# Mutating a nanobody against a sigma-70 region 4 protein

Target, an RNA polymerase sigma-70 region 4 domain-containing protein: MSKEILKINSFFKSALKHEVEQVKEKIVLSERQEKIFDMFYIKKVDIGFIADSLYVSVSVINEELKSIRKKVLKVI

Starting nanobody (VHH): QVQLQESGGGLVQAGGSLRLSCAASGSISGIKFIGWYRQAPGKQRELVAVIYGDGIGYADSVKGRFTISRDNAKNTVYLQMDSLRPEDTAVYYCNADDPGSLLDDYWGQGTQVTVSS

Computed backbone of the complex, before any changes:
């Protein structure tokens, strides 16, 4: 697991409500990325559920998460 | 604030069916995340089924057997549970987000489902 992924996981594990809201306000997410961010980082939903609910593959979710992580790292 | 009340639980034999209802005290039409969770004795609470916007997802253990739905006009969320197994025994909880924030949510008190072999 990369140091970048560890930093993101640590942030969301301990983050307060207003800290998560601030991150989301500072980054620009596509409509699909926003849904993925909400489900994965806020609601802690497994990627299998997310893929099902968005009618896409797990591979698509993982690619979107890579993009989201790059954006999150710039502001945390 | 939204209050949630589950009903429809009970004792059922394996292979049977139950329909759980979650009645909301206010409108659910603007709510993004609505889910059913369950907690078996000695286990952590787990997500079973979710509606996020117009999308629906299920835990692998219940796919093909459980169906989540909502009726916004009745402010009610349903979980249809078919082909029940003893391992589905748990307290089932309804969860809904506040319409303005996914970080604020509401939980029902739970309804017991017991599946005998």
């Amino acid at each position: 697991m990369s140091k970048e992924i560890l930093k993101i996981n640590s942030f969301f594990k301990s983050a307060l409500k207003h800290e998560v809201e601030q991150v989301k306000e500072k980054i620009v997410l596509s409509e699909r990325q926003e849904k993925i961010f909400d489900m994965f980082y806020i609601k802690k939903v497994d990627i299998g559920f997310i893929a099902d609910s968005l009618y896409v593959s797990v591979s698509v979710i993982n690619e979107e998460l890579k993009s989201i992580r790059k954006k999150v790292l710039k502001v945390i | 604030q939204v209050q949630l009340q589950e009903s429809g639980g009970g004792l059922v034999q394996a292979g049977g069916s139950l329909r759980l209802s979650c009645a909301a005290s206010g409108s659910i039409s603007g709510i993004k995340f609505i889910g059913w969770y369950r907690q078996a004795p000695g286990k952590q609470r787990e997500l079973v089924a979710v509606i996020y916007g117009d999308g629906i997802g299920y835990a692998d253990s219940v796919k093909g057997r459980f169906t989540i739905s909502r009726d916004n006009a009745k402010n009610t969320v349903y979980l249809q549970m078919d082909s029940l197994r003893p391992e589905d025994t748990a307290v089932y909880y309804c969860n809904a987000d506040d319409p303005g924030s996914l970080l604020d949510d509401y939980w029902g008190q739970g309804t017991q489902v017991t599946v005998s072999s």

The site was largely helical. It combined a nonpolar patch on the target (M39, I42, F49 and the loop residue V45) with charged residues, including K17, E21, K35, D38, K43 and D52. The nanobody met it with all three complementarity-determining regions (CDRs), while framework L47 rested on target V45 and F49 and framework K63 paired with target D52.

All structures and binding outcomes here were computed, and none was tested by experiment. Each design was made from, and compared with, the current lead, initially the starting nanobody. Numbering runs sequentially along each chain rather than following an antibody scheme.

## Design 1: F33I/I56V/D105N

In the nanobody, F33 of CDR1 lay against target K43 and V45, I56 of CDR2 grazed target D52, S53 and Y55, and D105 of CDR3 formed a salt bridge with target K43. The triple substitution was predicted to be neutral for affinity and was not kept. I33 met target D38 and K43, V56 remained peripheral, and N105 only brushed target K17. The lost salt bridge may have been dispensable, although the mutations could have offset one another.

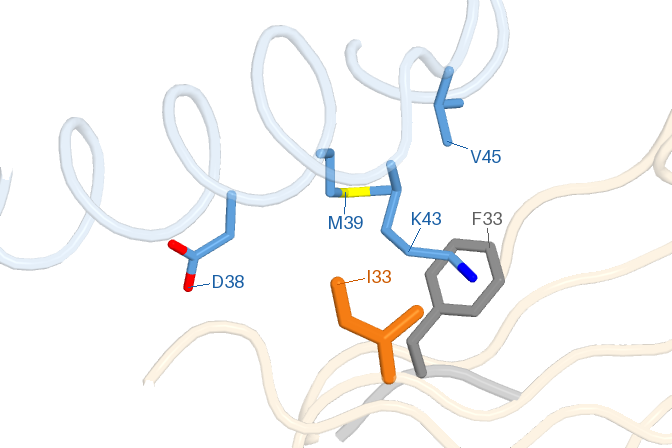
F33I near target D38, M39, K43 and V45, with the old side chain gray, the new one orange and target residues blue. These views use one predicted model apiece and draw its polar contacts as dashes; the text follows the consensus of the predictions, so the two can differ.

## Design 2: A59S

A59, in CDR2, rested on target F49. Variant A59S behaved in the model as a binder equivalent to the current lead and was set aside. Serine adds a hydroxyl to a small side chain, but the complex could not be placed reliably, leaving its contacts unknown.

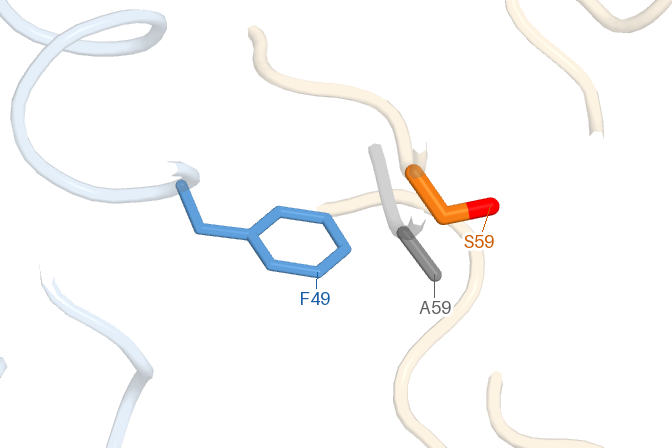
A59S beside target F49.

## Design 3: Y52N/D97R/L102I

Y52 of CDR2 lay across target K35, D38 and M39 and hydrogen-bonded to D38. In CDR3, D97 formed a salt bridge with target K43, and L102 touched target D38 and I42. The variant's predicted binding was judged worse, and it was dropped. No dependable binding geometry emerged. Removing an aromatic ring and reversing a charge beside a lysine were both plausible causes, but their effects could not be separated.

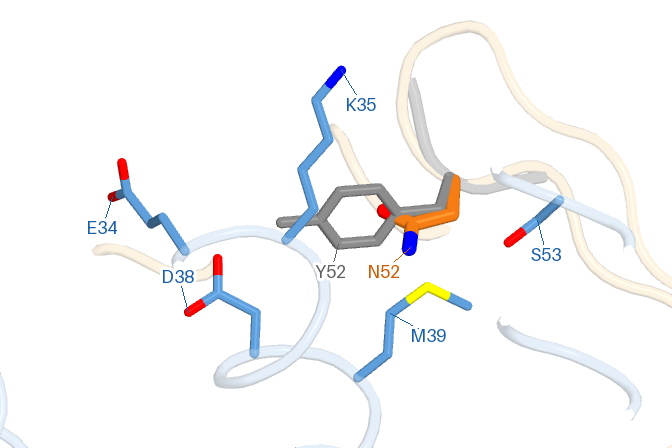
Y52N, laid onto the earlier design's pose, with target E34, K35, D38, M39 and S53.

## Design 4: K32Y

K32, in CDR1, made only glancing contact with target E34 and D38. When K32Y was introduced, predicted affinity fell, so lysine stayed. The variant's placement was uncertain. A positive charge near these carboxylates may have offered an attraction that tyrosine could not.

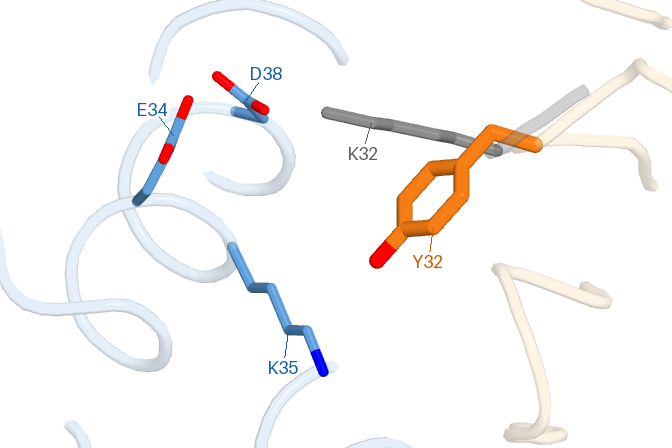
K32Y near target E34, K35 and D38.

## Design 5: F33W

The ring of nanobody F33 sat against target K43 and V45. The F33W substitution enhanced predicted affinity, and this design became the current lead.

W33 lay against target M39 and K43. Its larger ring probably covered more of the methionine and the lysine's hydrocarbon stem. CDR3 also shifted: P99 gained contact with target D38 and K43, L102 traded target D38 for H18, and D97 lost its packing against K43. In CDR2, A59 left target F49. Part of the benefit may therefore have been indirect.

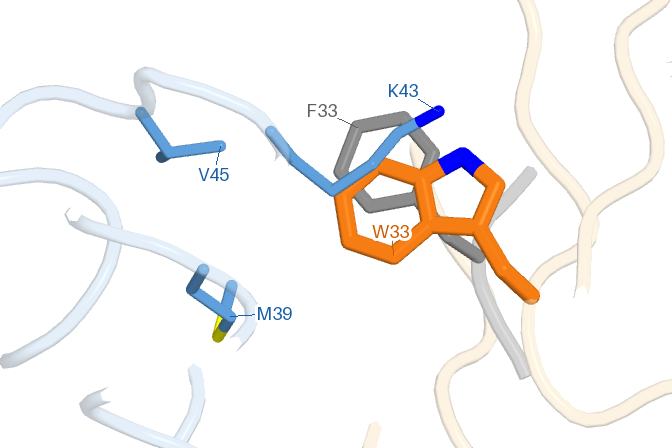
F33W with target M39, K43 and V45.

## Design 6: W33Y/Y58A/N95Y

Nanobody W33 covered target M39 and K43, Y58 of CDR2 skimmed target F49, and N95 of CDR3 hydrogen-bonded to target K43. This variant behaved as a compromised binder in the prediction and was discarded. It had no trustworthy docked structure. A smaller ring at 33 or a bulky replacement for N95 could have disturbed the fit around K43, though no mutation was isolated.

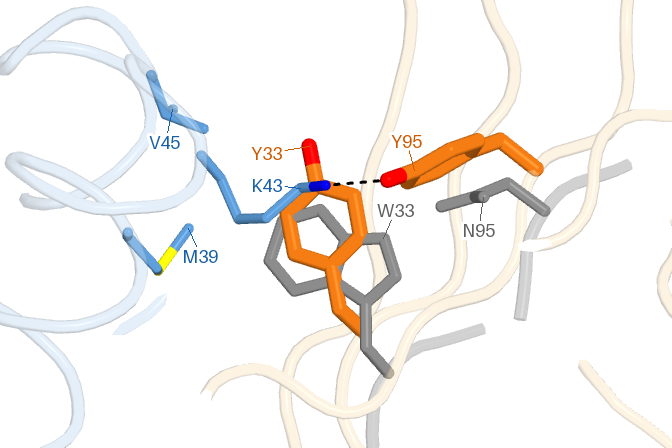
W33Y and N95Y near target M39, K43 and V45.

## Design 7: G55D

G55, in CDR2, had no consistent contact with the target. The predicted binding of G55D was judged far better, making it the current lead, now carrying F33W/G55D.

D55 formed a salt bridge with target K35 and rested against target L54, while nanobody A59 regained target F49. The likely explanation was that a short acidic side chain reached a nearby positive charge from a previously unused position, adding an interaction without giving one up.

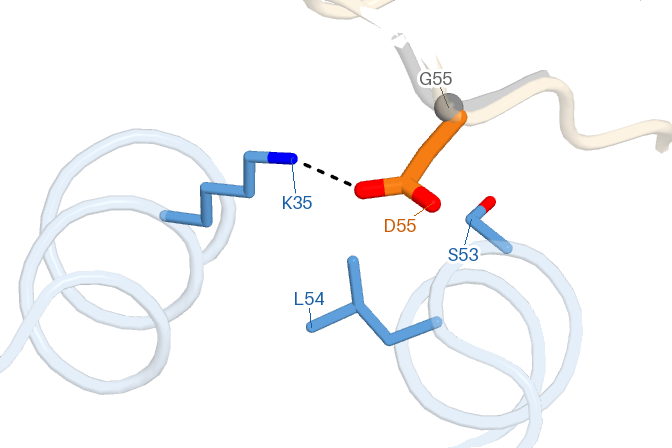
G55D with target K35, S53 and L54.

## Design 8: G100R

G100, in CDR3, lightly touched target E21, K24 and I42. With G100R in the nanobody, predicted affinity dropped, and the mutation was not adopted. R100 formed a salt bridge with target E34 but also approached the positive K24, and nanobody Y58 gained a backbone hydrogen bond to target D52. In this loop arrangement, repulsion or the loss of glycine's flexibility may have outweighed the gains.

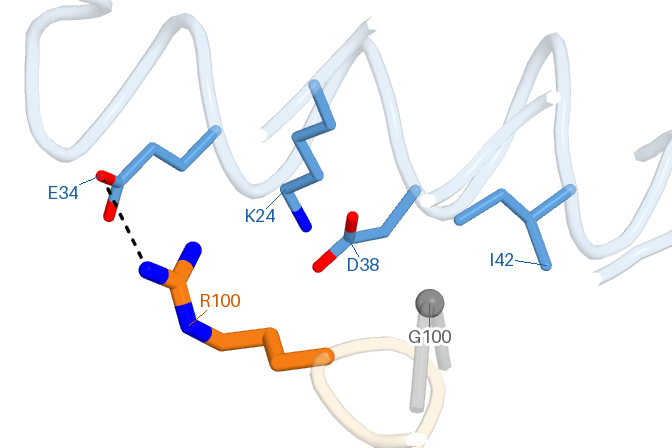
G100R among target K24, E34, D38 and I42.

## Design 9: P99L

P99, in CDR3, nestled against target D38, I42 and K43. The P99L substitution left predicted affinity essentially unchanged and was not retained. L99 kept those partners, suggesting that either nonpolar side chain could serve. Elsewhere, nanobody D97 gained a salt bridge to target K17 but neared the like-charged E21, K32 approached target K24, and L102 lost target H18. These changes may have roughly cancelled.

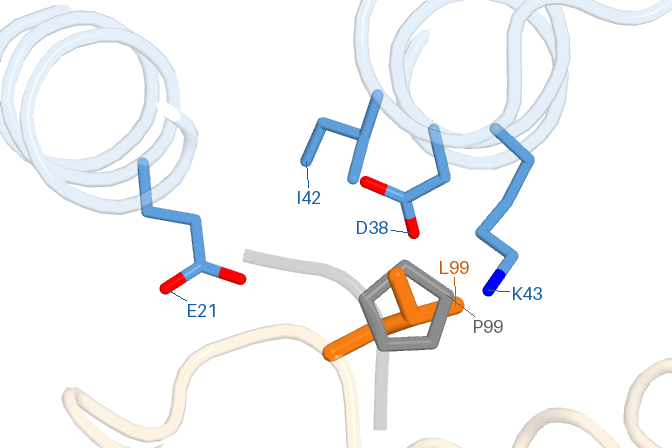
P99L with target E21, D38, I42 and K43.

## Design 10: Y52L/P99L/G100R

Nanobody Y52 contacted target K35, D38 and M39, hydrogen-bonding to D38. P99 met target D38, I42 and K43, and G100 grazed target E21, K24 and I42. The variant was modelled as a weaker binder and rejected. L52 kept K35 and M39 but lost D38, L99 lost I42, and R100 merely skimmed E21. Leucine cannot replace tyrosine's hydrogen bond, but G100R had been unfavorable alone, so the decline could not be assigned to position 52.

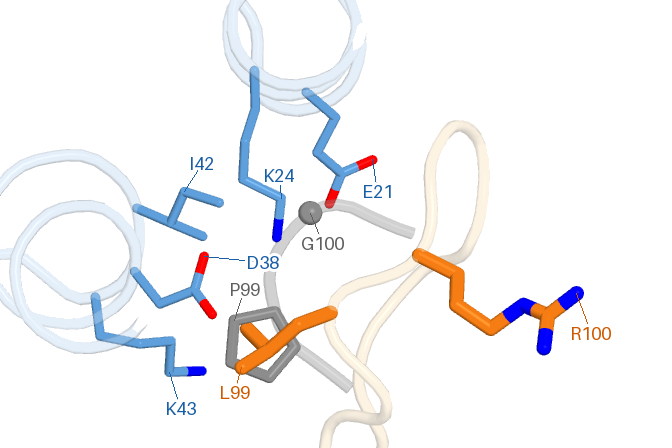
P99L and G100R near target E21, K24, D38, I42 and K43.

## Design 11: P99G/G100R/L102P

Within CDR3, P99 lay on target D38, I42 and K43, G100 sat at the edge of the interface, and L102 touched target H18 and E21. The variant's predicted binding was judged equivalent, leaving the current lead in place.

Neither G99 nor R100 held a lasting contact. P102 instead met target D38 and made a backbone hydrogen bond to K43. Nanobody L103 settled against target K17 and V20, Y58 gained a backbone hydrogen bond to target D52, and D97 lost its K43 salt bridge. The loop had apparently found a different but comparable fit.

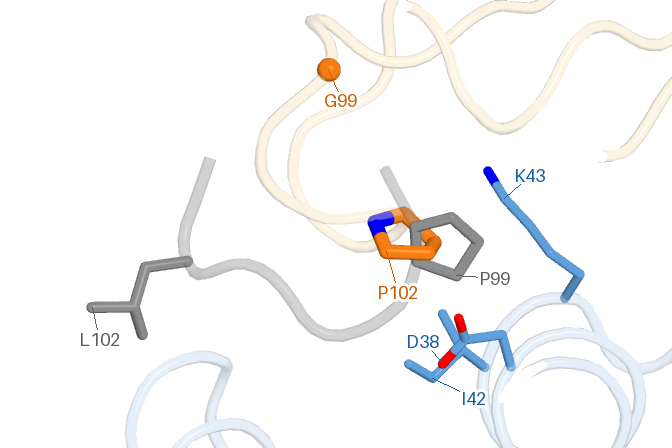
L102P and P99G, with the old binder laid onto the new pose, near target D38, I42 and K43.

## Design 12: G57L

G57, in CDR2, lay just within reach of target F49, D52 and S53. When leucine was put there, predicted affinity fell sharply, and glycine was kept. The complex could not be modelled with confidence. Light contact need not imply spare room, and a side chain may have crowded the target or strained the loop.

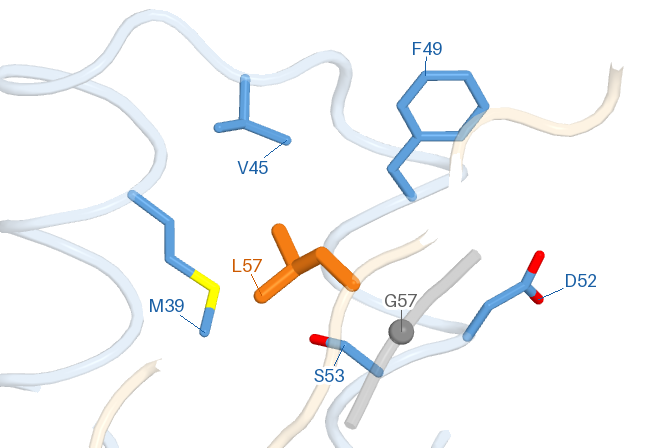
G57L near target M39, V45, F49, D52 and S53.

## Design 13: L102P

Nanobody L102 rested on target H18 and E21. On its own, the L102P substitution greatly reduced predicted affinity and was discarded. P102 had no stable partner, P99 lost target D38 and I42, and N95 lost its hydrogen bond to target K43, although L103 gained packing against target K17, E21 and I42. Proline restricts the backbone, and its tolerance in design 11 probably depended on the accompanying mutations at 99 and 100.

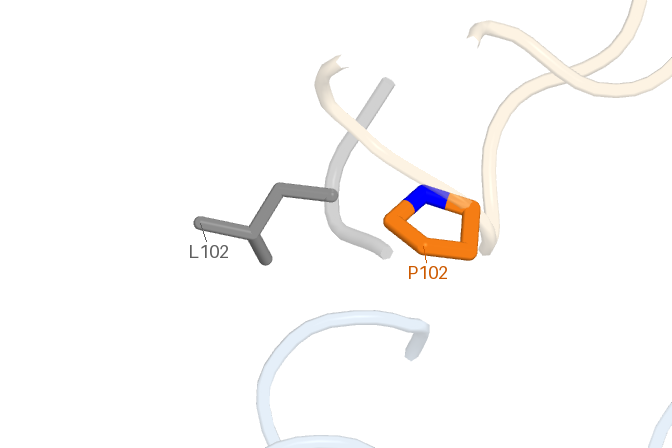
L102P, with the old binder laid onto the new pose and no target residue close enough to be drawn.

## Design 14: G57A

Nanobody G57 faintly contacted target F49, D52 and S53. Variant G57A was computed to be a severely compromised binder and was not kept. A57 pressed against F49 and S53, while nanobody A59 lost F49. Since both a methyl group and leucine fared badly, this position probably needed glycine's close approach or its backbone freedom.

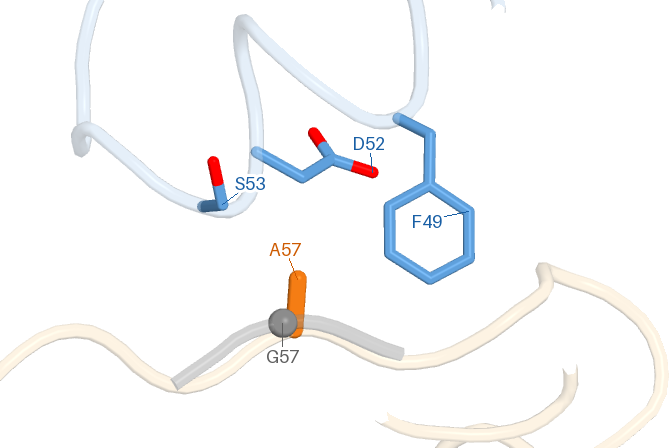
G57A with target F49, D52 and S53.

## Design 15: G100S

Nanobody G100 bordered target E21, K24 and I42. The predicted binding of G100S was judged worse, and the current lead stood. S100 gained a hydrogen bond to K24, so the contacts did not explain the decline. As both single mutations here were unfavorable, the otherwise unchanged loop may have preferred glycine's flexibility.

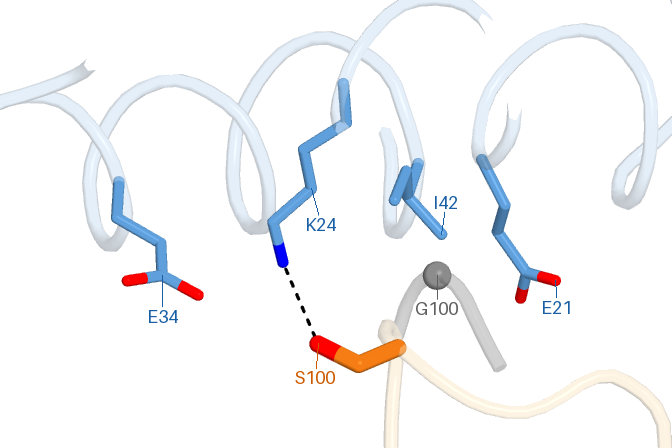
G100S among target E21, K24, E34 and I42.

## Design 16: P99L/G100R/L103G

Nanobody P99 sat on target D38, I42 and K43, G100 brushed target E21, K24 and I42, and L103 made a backbone hydrogen bond to target K17. With these mutations together, predicted affinity rose, and the design became the current lead.

L99 preserved proline's contacts and added a backbone hydrogen bond to target K24. R100 only grazed target E21 and E25, and G103 made no persistent contact. Nanobody D97 gained a salt bridge to target K17, although it neared E21 and K32 neared target K24, both like-charge pairings. A59 lost target F49, L102 lost H18, and D105 lost its K43 salt bridge.

Alone, P99L had been neutral and G100R unfavorable. Glycine at 103 may have restored the flexibility removed at 100, but L103G was never tried separately, so the gain belonged to the combination.

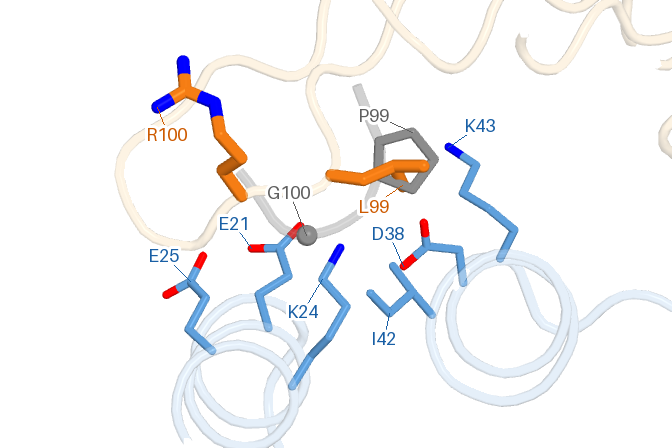
P99L and G100R with target E21, K24, E25, D38, I42 and K43.

## Design 17: Y52E

In the current lead, Y52 lay against target K35 and D38 and hydrogen-bonded to D38. The Y52E substitution strongly reduced predicted affinity and was rejected. E52 touched target M39 but placed a negative charge beside D38. Nanobody D55 lost target L54, and L99 lost I42 and its hydrogen bond to K24. New contacts from W33, A59 and L102 to target V45, F49 and H18, respectively, did not compensate. Every design replacing Y52 had fared worse, suggesting that its ring and hydroxyl mattered, with repulsion probably adding to the cost here.

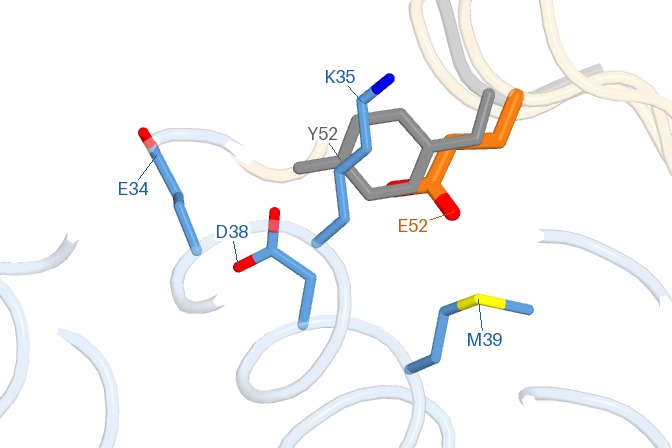
Y52E near target E34, K35, D38 and M39.

## Design 18: D55N/L99I/D104G

Nanobody D55 paired with target K35 and touched L54. L99 met target D38, I42 and K43 and made a backbone hydrogen bond to K24, while D104 of CDR3 had no regular partner. The variant behaved as a poorer binder in the prediction and was not adopted.

N55 kept L54 and hydrogen-bonded to K35 and the backbone of target S53, but the salt bridge was gone. I99 retained its packing without the K24 bond, and G104 stayed unengaged. Nanobody S101 lost target E21 and Q22, while W33 and A59 gained target V45 and F49. Neutralizing D55 was a plausible cause, though not an isolated one.

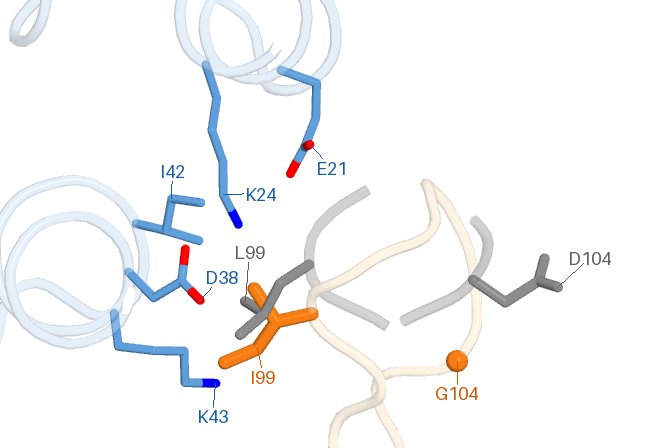
L99I and D104G with target E21, K24, D38, I42 and K43.

## The resulting nanobody

The best design overall was design 16, carrying F33W/G55D/P99L/G100R/L103G: QVQLQESGGGLVQAGGSLRLSCAASGSISGIKWIGWYRQAPGKQRELVAVIYGDDIGYADSVKGRFTISRDNAKNTVYLQMDSLRPEDTAVYYCNADDLRSLGDDYWGQGTQVTVSS

Its interface was modelled with confidence, and its predicted binding was far better than that of the starting nanobody.

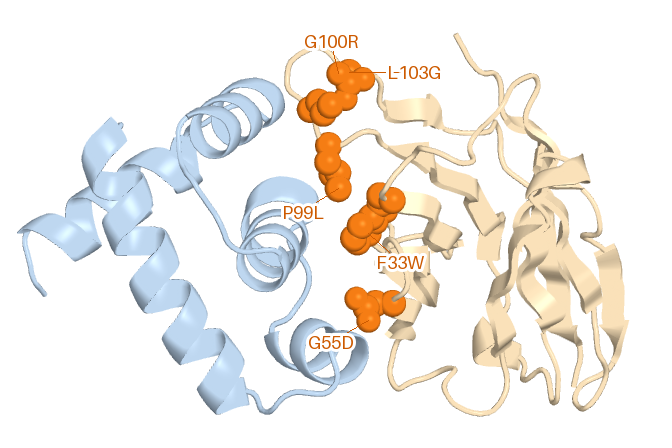
The whole final complex, with the target pale blue, the binder pale orange and side chains that differ from the start as orange spheres.

## What the predictions favored

Against this target, the predictions favored tryptophan at nanobody position 33 over target M39 and K43, tyrosine at 52 bonding to target D38, and aspartate at 55 facing target K35. They also favored glycine at 57 and lysine at 32, near target E34. Nanobody L47 and V50 covered target F49, and K63 paired with target D52, although these positions were never varied.

In CDR3, the favored arrangement placed a nonpolar residue at 99 against target D38, I42 and K43. Around it, N95 and D97 engaged target K43, D97 and D105 paired with target K17, and S101 hydrogen-bonded to target E25. Arginine at 100 was part of a predicted improvement only alongside L99 and G103.

The changes to avoid were a negative charge at 52, added bulk at 57, and isolated mutations of G100 or to proline at 102. An extra contact did not guarantee better predicted binding, and CDR3 mutations were best judged in combination.